The site addressed on this Streptomyces acyl carrier protein posed a problem of mixed chemistry. Its largely helical surface placed methionine, leucine and phenylalanine side chains close to arginines and glutamates, so an antibody Fv had to cover nonpolar groups while accommodating charges of both signs.

The target sequence was: MKAEYGNEADRTAALIEIWREVLGPQHLDEDSDLFEAGGASMHVLEIVGRVSEVMDVNVRLRQIFEYSTPKSLSVFLGASQLQSER

The starting Fv was: VH: DVQLQESGPGLVKPSQSLSLTCTVTGYSDLDDSIWNWIRQFPGNKLEWMGYINFFGLTVYNPSLKSRISITRDTSKNQFFLQLNSVTTEDTATYYCAINFRLGQYWGQGTLVTVSA VL: DIVLTQSPTIMSVSPGEKVTLTCSASSSSVGSYIYWYQQKPGSSPKVWIYSSSRLASGVPARFSGSGSGTSYSLTISSMEAEDAASYFCLQIYGDILTFGGGTKLELK

Predicted starting complex, target first:
């Protein structure tokens, strides 16, 4: 994961922007559930691609389904990074 | 290796239904996949027909919405296409494909000819 | 109703020349993405470029993708014989997936 996404606040802010890019203009925040905001399986594919490109991480389709808010995914990615570093 | 194989009749009469099976083998995590049917017409144009996700939710190309059904049998690692009321314009090579992790994996394709 | 236009239908290019393939969409929104596929005769299509600019695994570095909105391109910096193939764009726009008509790239 790129160093500029090492803290949760910066990761969460970036993920909110990815949600906005994929889902189009609407009011989105760290708690906005992808599917409640109108997302579908193809939006999950786009989010996987964008997160992987922006943050240089491996993320799976099911992880986007499971961690479907910017905050929940940010927390998961942070926990995965810490396990990797240890 | 993830491998996909399409199977079904190669010849279907007009007004009948086209039914195909895609069988997936190798290391695949079916709970981390989106399952697609795509066809390629004579003249090489491609059409995305629809998908089913691991929750069993389907999305269909609007041009096919009244004629298409995609279903899945997770116990057999198979998913299925049914296209009703076919005409000669449905003659095409039919592919199954999965989105798995960052990859997309395709079968070899099977030619289905619709002819009297 | 979304239409993706790829022109020309056939392009002939000499070895070593730069190639630019274009894909124009009739509609776009923030978050729409283009995928590029390569297909050789007798084979199924292969994803070549993801998310407008990301190369699929094993794709040579001479390939690049660019564009946004309704205008996208695939570029080959120096044409090689193995690059002769048909190339298709695919737009993902909401739940609607639309292929372009393809460009057949031939070696002159």
């Amino acid at each position: 994961m790129k160093a500029e996404y090492g803290n949760e606040a910066d990761r969460t802010a970036a993920l909110i922007e990815i949600w906005r890019e994929v889902l189009g203009p609407q009011h989105l925040d760290e708690d906005s559930d992808l599917f409640e905001a109108g997302g579908a399986s193809m939006h999950v594919l786009e989010i996987v691609g964008r997160v992987s490109e922006v943050m240089d991480v491996n993320v799976r389709l099911r992880q986007i389904f499971e961690y479907s808010t910017p905050k929940s995914l940010s927390v998961f990615l942070g926990a995965s990074q810490l396990q990797s570093e240890r | 290796d993830v491998q996909l194989q399409e199977s079904g009749p190669g010849l279907v009469k007009p007004s009948q239904s086209l039914s195909l099976t895609c069988t997936v083998t190798g290391y695949s995590d079916l709970d981390d996949s989106i399952w697609n049917w795509i066809r390629q017409f004579p003249g090489n144009k491609l059409e995305w027909m629809g998908y089913i996700n691991f929750f069993g939710l389907t999305v269909y190309n609007p041009s096919l919405k009244s004629r298409i059904s995609i279903t899945r049998d997770t116990s057999k690692n198979q998913f299925f296409l049914q296209l009703n009321s076919v005409t000669t314009e449905d003659t095409a090579t039919y592919y199954c494909a999965i989105n798995f992790r960052l990859g997309q994996y395709w079968g070899q394709g099977t030619l289905v000819t619709v002819s009297a | 109703d979304i239409v993706l236009t790829q022109s020309p239908t056939i392009m002939s290019v000499s070895p070593g020349e730069k190639v630019t393939l274009t894909c124009s969409a009739s509609s776009s929104s923030v978050g729409s993405y283009i995928y590029w596929y390569q297909q050789k005769p007798g084979s199924s299509p292969k994803v070549w470029i993801y998310s407008s600019s990301r190369l699929a695994s094993g794709v040579p570095a001479r390939f690049s993708g660019s564009g946004s909105g309704t205008s996208y391109s695939l570029t080959i910096s120096s044409m090689e014989a193995e690059d002769a193939a048909s190339y298709f764009c695919l737009q993902i726009y909401g739940d609607i997936l639309t292929f372009g008509g393809g460009t057949k790239l031939e070696l002159k």

All structures and effects on binding were computational judgements drawn from a predicted interface, and none was measured. Residues were numbered sequentially along each chain, with binder positions marked VH or VL and target residues left unprefixed. Each mutant was built on the best design so far, the parent sequence, and its substitutions were carried forward only if it was judged better.

## Mutant 1

VH Y51A with VL D95F was compared with the parent sequence, and its predicted binding was worse. VH Y51, in CDR-H2, had rested against target residues S41 and M42, whereas alanine made no lasting contact. The new CDR-L3 phenylalanine reached F35, G39 and A40, but the pose shifted and VH N53 lost its hydrogen bond to S41. The added nonpolar contact apparently did not offset these disturbances.

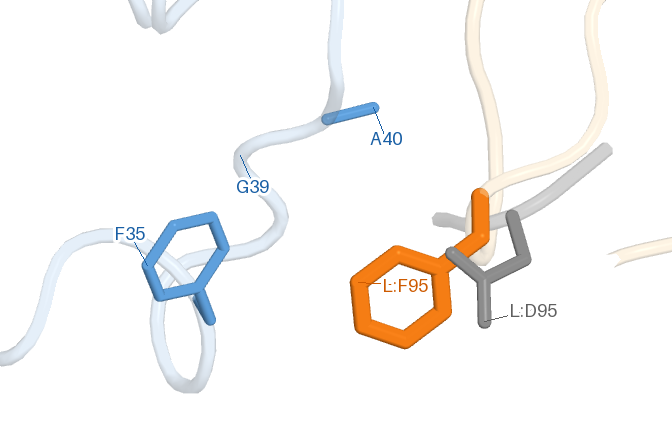
VL D95F near target F35, G39 and A40, with the old binder overlaid on the new pose (old side chain gray, new orange, target residues blue). Dashes in these pictures mark polar contacts in a single prediction; some don't hold up in repeat predictions, and the text doesn't count them.

## Mutant 2

Examined in silico, VH D32W with VH R101F appeared to be a far poorer binder. In CDR-H1, VH D32 had formed a salt bridge with R60 and a hydrogen bond to the L61 backbone, while VH R101 in CDR-H3 had lain near the like charge of R60. The mutant could not be placed reliably, leaving its contacts unknown. Losing the carboxylate plausibly cost more than any relief of repulsion returned.

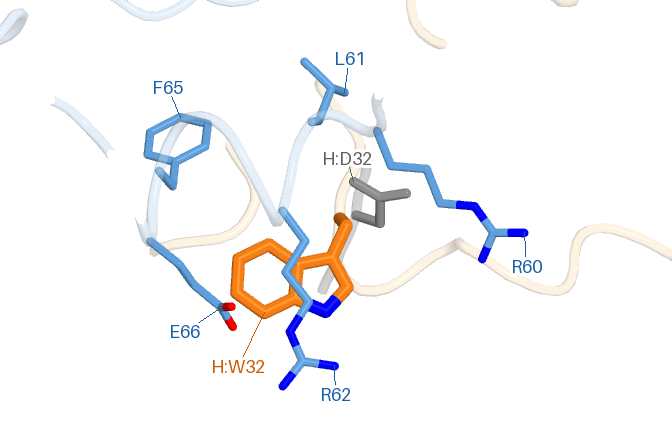
VH D32W, shown with target R60, L61, R62 and F65.

## Mutant 3

When VH D32E and VH F54L were introduced, the modelled complex was tighter. Glutamate, longer by one methylene, kept the bonds to R60 and the L61 backbone and added a salt bridge with R62. In CDR-H2, leucine lay against L61, R62 and F65, where phenylalanine had engaged only F65. Either change could have supplied the gain, and both entered the parent sequence.

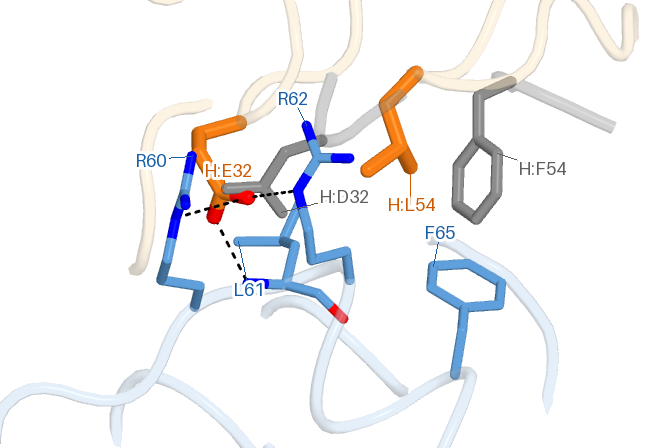
VH D32E and VH F54L beside target R60, L61, R62 and F65.

## Mutant 4

Together, VH N53D, VL Y33L and VL D95N made predicted binding stronger. VH D53 preserved the hydrogen bond to S41, which a charged acceptor may have strengthened. In CDR-L1, leucine gave up the tyrosine's hydrogen bond to the M42 backbone but stayed against H43 and E46 and reached the nonpolar V22. VL N95 remained peripheral, and VL S51 gained a hydrogen bond to R50. All three substitutions were retained, their separate contributions unresolved.

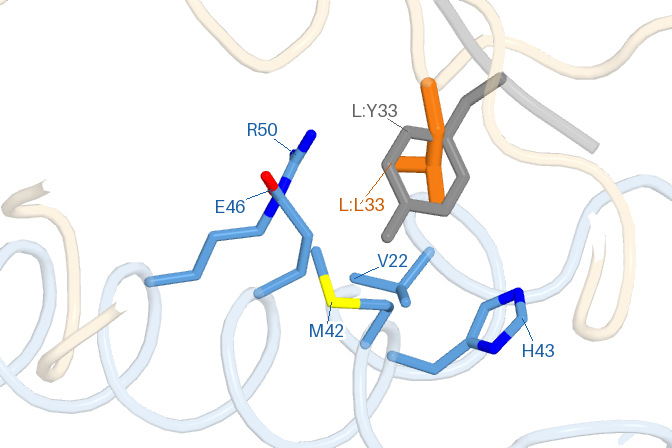
VL Y33L among target V22, M42, H43 and E46.

## Mutant 5

Modelled with the target, the mutant carrying VL S51A and VL L97F seemed a weaker binder. The CDR-L2 serine had hydrogen-bonded to E46 and R50, whereas alanine, lacking a hydroxyl, merely rested on E46. VL F97 contacted M42 as leucine had, but VH I34 and VH Y51 lost that residue, perhaps through crowding by the ring. A new salt bridge from VL R54 to E46 was evidently insufficient compensation.

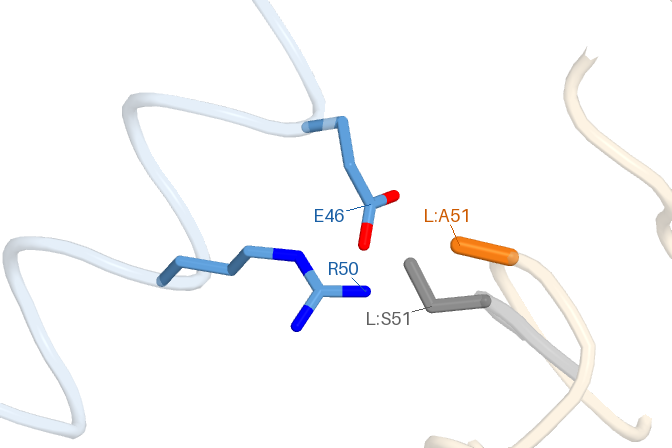
VL S51A facing target E46 and R50.

## Mutant 6

All told, the combination of VH D53S, VH R101I and VL R54D was predicted to bind far more weakly. The short serine lost the hydrogen bond to S41. VH R101 had lain along V48 and hydrogen-bonded to target S52, but isoleucine contacted M42 and L45 instead. The VL charge reversal exchanged a salt bridge with E53 for one with R50. The forfeited VH hydrogen bonds offered one likely explanation.

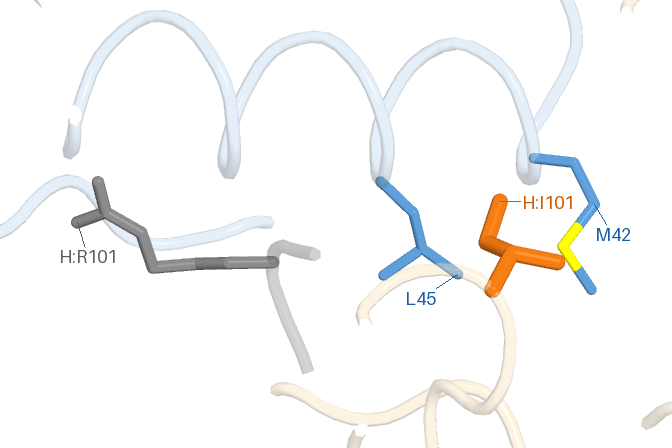
VH R101I with target M42 and L45, the old binder overlaid on the new pose.

## Mutant 7

VH D53Y with VH R101D was assessed against the parent sequence, and its computed binding was much worse. Tyrosine replaced the hydrogen bond to S41 with packing against S41 and F65, while VH F55 lost F65. Aspartate, much shorter than arginine, relinquished V48 and S52 and only grazed L45. The same two positions had again changed together, so their costs could not be separated.

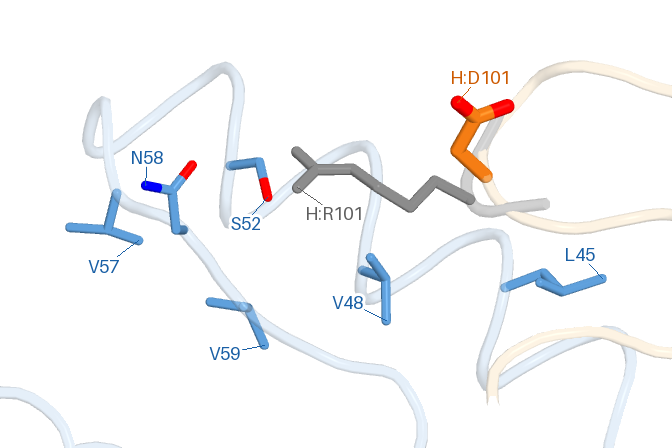
VH R101D near target L45, V48 and S52.

## Mutant 8

In silico, VH S33A with VH L54F looked like a step down in binding. The CDR-H1 serine had only brushed L61, and alanine had no persistent partner. Phenylalanine spread across S41, V44, L61 and F65 but left R62. Hydrogen bonds from VH E32 to the R62 backbone and from VL S51 to R50 also disappeared, suggesting that broader packing came at a polar cost.

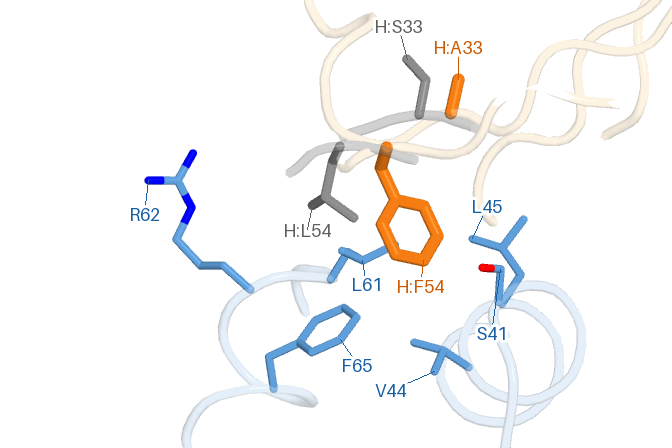
VH L54F and VH S33A with target S41, V44, L61, R62 and F65.

## Mutant 9

With VH S33V and VH L54Y in place, the predicted complex was about as tight as before. Valine made no stable contact. Tyrosine covered S41, L45, L61 and F65 and hydrogen-bonded to the S41 backbone, while VH R101 gained a bond to the V59 backbone. However, VH E32 lost its salt bridge and hydrogen bond with R62. Gains and losses seemed to cancel, and the parent sequence stood.

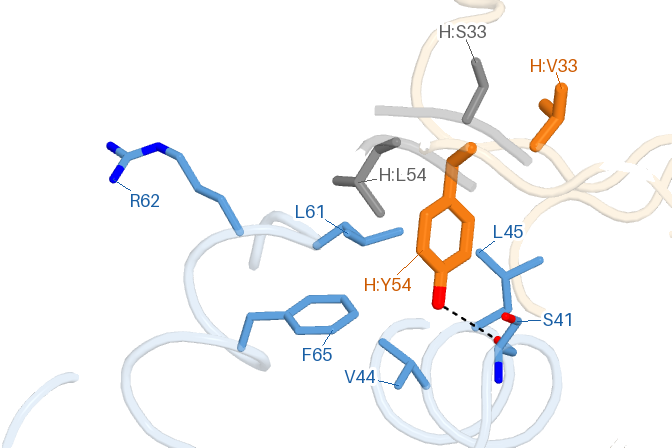
VH L54Y and VH S33V with target S41, L45, L61, R62 and F65.

## Mutant 10

VH L54Y, VL L33R and VL I92V jointly weakened modelled binding. The tyrosine again packed broadly as VH E32 lost R62, this time without bonding to the S41 backbone. VL R33 kept V22 but not H43 or E46, and the smaller VL V92 scarcely reached M42. Since the tyrosine had been tolerated in the preceding mutant, the VL substitutions were the likelier cause.

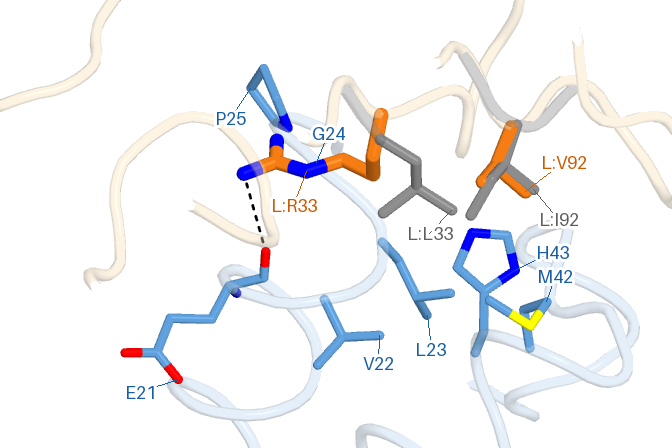
VL L33R and VL I92V near target V22, M42 and H43, the old binder overlaid on the new pose.

## Mutant 11

The mutant combining VH Y51H, VH N99T and VL N95G appeared much weaker when modelled. The smaller, more polar histidine lost M42 and hardly met S41, and VH I34 also withdrew from M42. VH T99 preserved contact with L45, and VL G95 remained marginal at A40. Hydrogen bonds to R50 and the R62 backbone were lost elsewhere. As in the first mutant, removal of VH Y51 was implicated but not isolated.

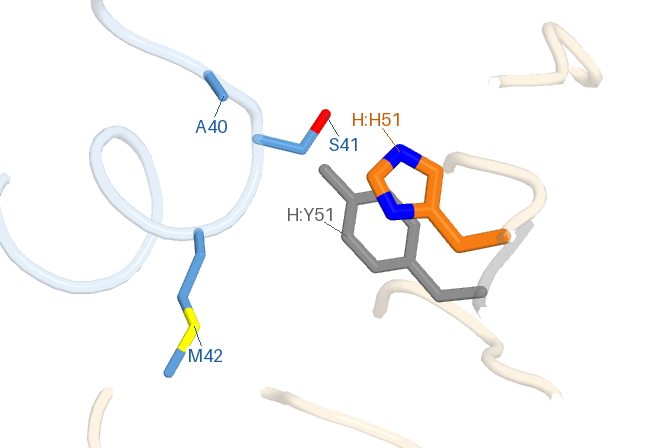
VH Y51H beside target A40, S41 and M42.

## Mutant 12

Overall, the Fv bearing VH D53Q, VL Y35K and VL G94L was expected to bind far more weakly. Glutamine still hydrogen-bonded to S41, lysine replaced the tyrosine's hydrogen bond to E46 with a salt bridge, and leucine found no steady partner where glycine had skimmed the target. These local contacts explained little. The cost may have been indirect, since VH E32 lost R62 and VH F55 lost F65.

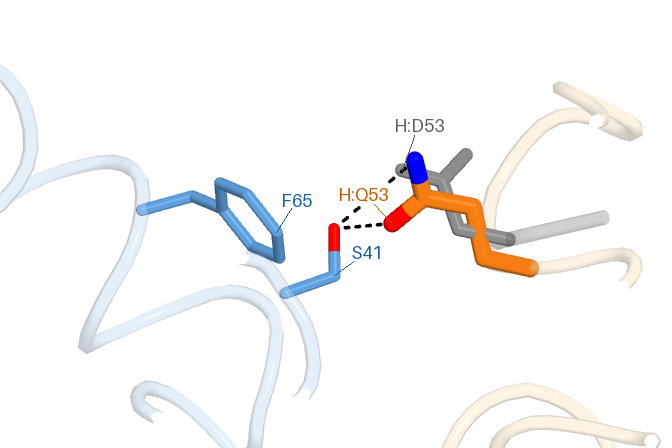
VH D53Q with target S41 and F65.

## Mutant 13

Set against the parent sequence, VH N99V with VL L33D was judged far worse in predicted binding. The CDR-H3 valine kept L45 and added M42. The aspartate, however, abandoned leucine's packing on V22, H43 and E46 and put a negative charge near the E46 carboxylate. Repulsion and lost nonpolar contact probably both contributed, and hydrogen bonds to R50 and the R62 backbone were again absent.

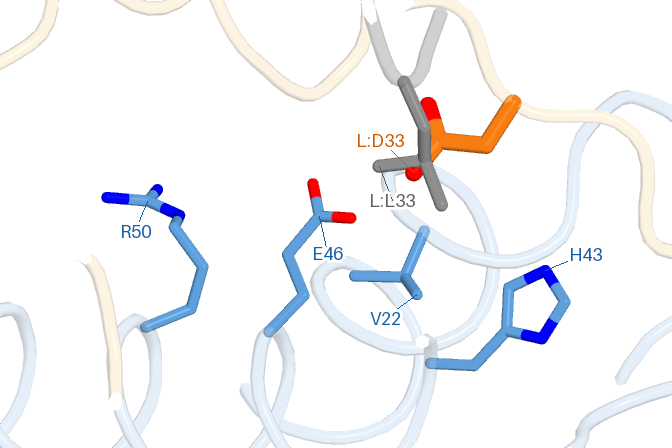
VL L33D among target V22, H43, E46 and R50.

## Mutant 14

Checked in silico, VH F55Y with VL Y50D appeared to improve binding. VH Y55 stayed on F65 but no longer contacted R62. The framework residue VL Y50 had only skirted E46, and aspartate made no consistent contact. Elsewhere, VH D53 gained packing on S41, and VL R54 no longer lay near the like charge of R50. The new acid may have eased that repulsion indirectly, although the direct contacts did not explain the gain. Both substitutions were carried forward.

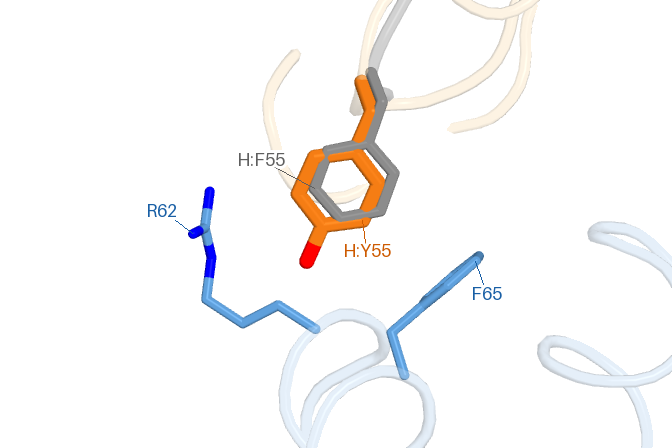
VH F55Y beside target R62 and F65.

## Mutant 15

When VH Y55F and VL R54Y were introduced, the computed complex was weaker. The restored phenylalanine regained R62 alongside F65, but VH D53 lost its packing on S41. VL Y54 gave up arginine's salt bridge with E53 and formed nothing lasting in return. That charge pair plausibly mattered, although the reversion could have shared the cost.

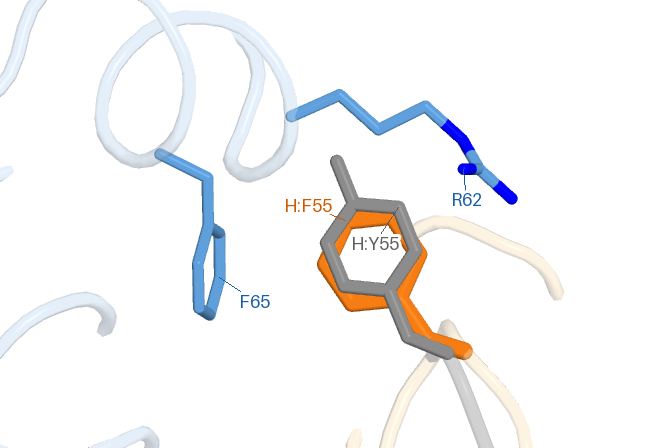
VH Y55F beside target R62 and F65.

## Mutant 16

VH E32R with VH Y55F made predicted binding far weaker. Glutamate had paired with R60 and R62 and accepted hydrogen bonds from the L61 and R62 backbone. Arginine lost all these bonds and brought a positive charge against R60. Because VH F55 still contacted F65, the charge reversal was the more probable cause.

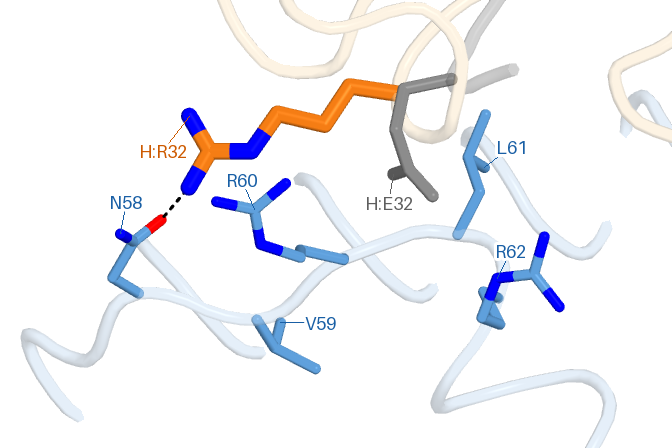
VH E32R near target R60, L61 and R62.

## The resulting design

Mutant 14 was the best design overall, predicted to bind far better than the starting Fv through a confidently modelled interface. It carried VH D32E, N53D, F54L and F55Y, together with VL Y33L, Y50D and D95N.

Its sequence was: VH: DVQLQESGPGLVKPSQSLSLTCTVTGYSDLDESIWNWIRQFPGNKLEWMGYIDLYGLTVYNPSLKSRISITRDTSKNQFFLQLNSVTTEDTATYYCAINFRLGQYWGQGTLVTVSA VL: DIVLTQSPTIMSVSPGEKVTLTCSASSSSVGSLIYWYQQKPGSSPKVWIDSSSRLASGVPARFSGSGSGTSYSLTISSMEAEDAASYFCLQIYGNILTFGGGTKLELK

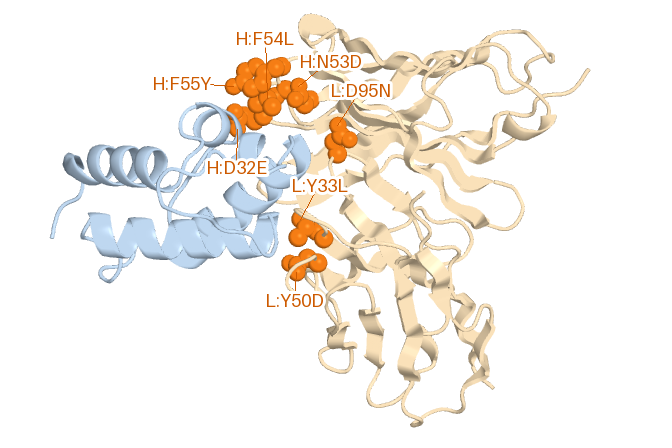
The final complex, with the target pale blue, the binder pale orange and side chains that differed from the start as orange spheres.

Because substitutions were always made in groups, the preferences of individual positions remained inferences. The predictions favored an acidic CDR-H1 opposite R60 and R62, with VH D29 pairing with the former and a glutamate at VH 32 reaching both. Around E46, R50 and E53 they favored hydroxyl groups at VL Y35, VL S51 and VL S52, and a positive charge at VL R54.

Across the nonpolar surface, the preferred arrangement enclosed M42 with the aromatic VH Y51 and the aliphatic VH I34, VL I92 and VL L97, while a compact acceptor, VH D53, bonded to neighbouring S41. VH N99 and the long side chain of VH R101 covered L45 and V48, and leucine at VL 33 met V22. F65 was served by tyrosine at VH 55 and leucine at VH 54, where tyrosine was also tolerated in one combination.

The predictions disfavored designs that introduced like charges beside R60 or E46, shrank the side chains around M42, or removed hydrogen bonds to S41 and R50. Added bulk brought no predicted advantage when it came at the expense of these polar contacts or the hold on R62.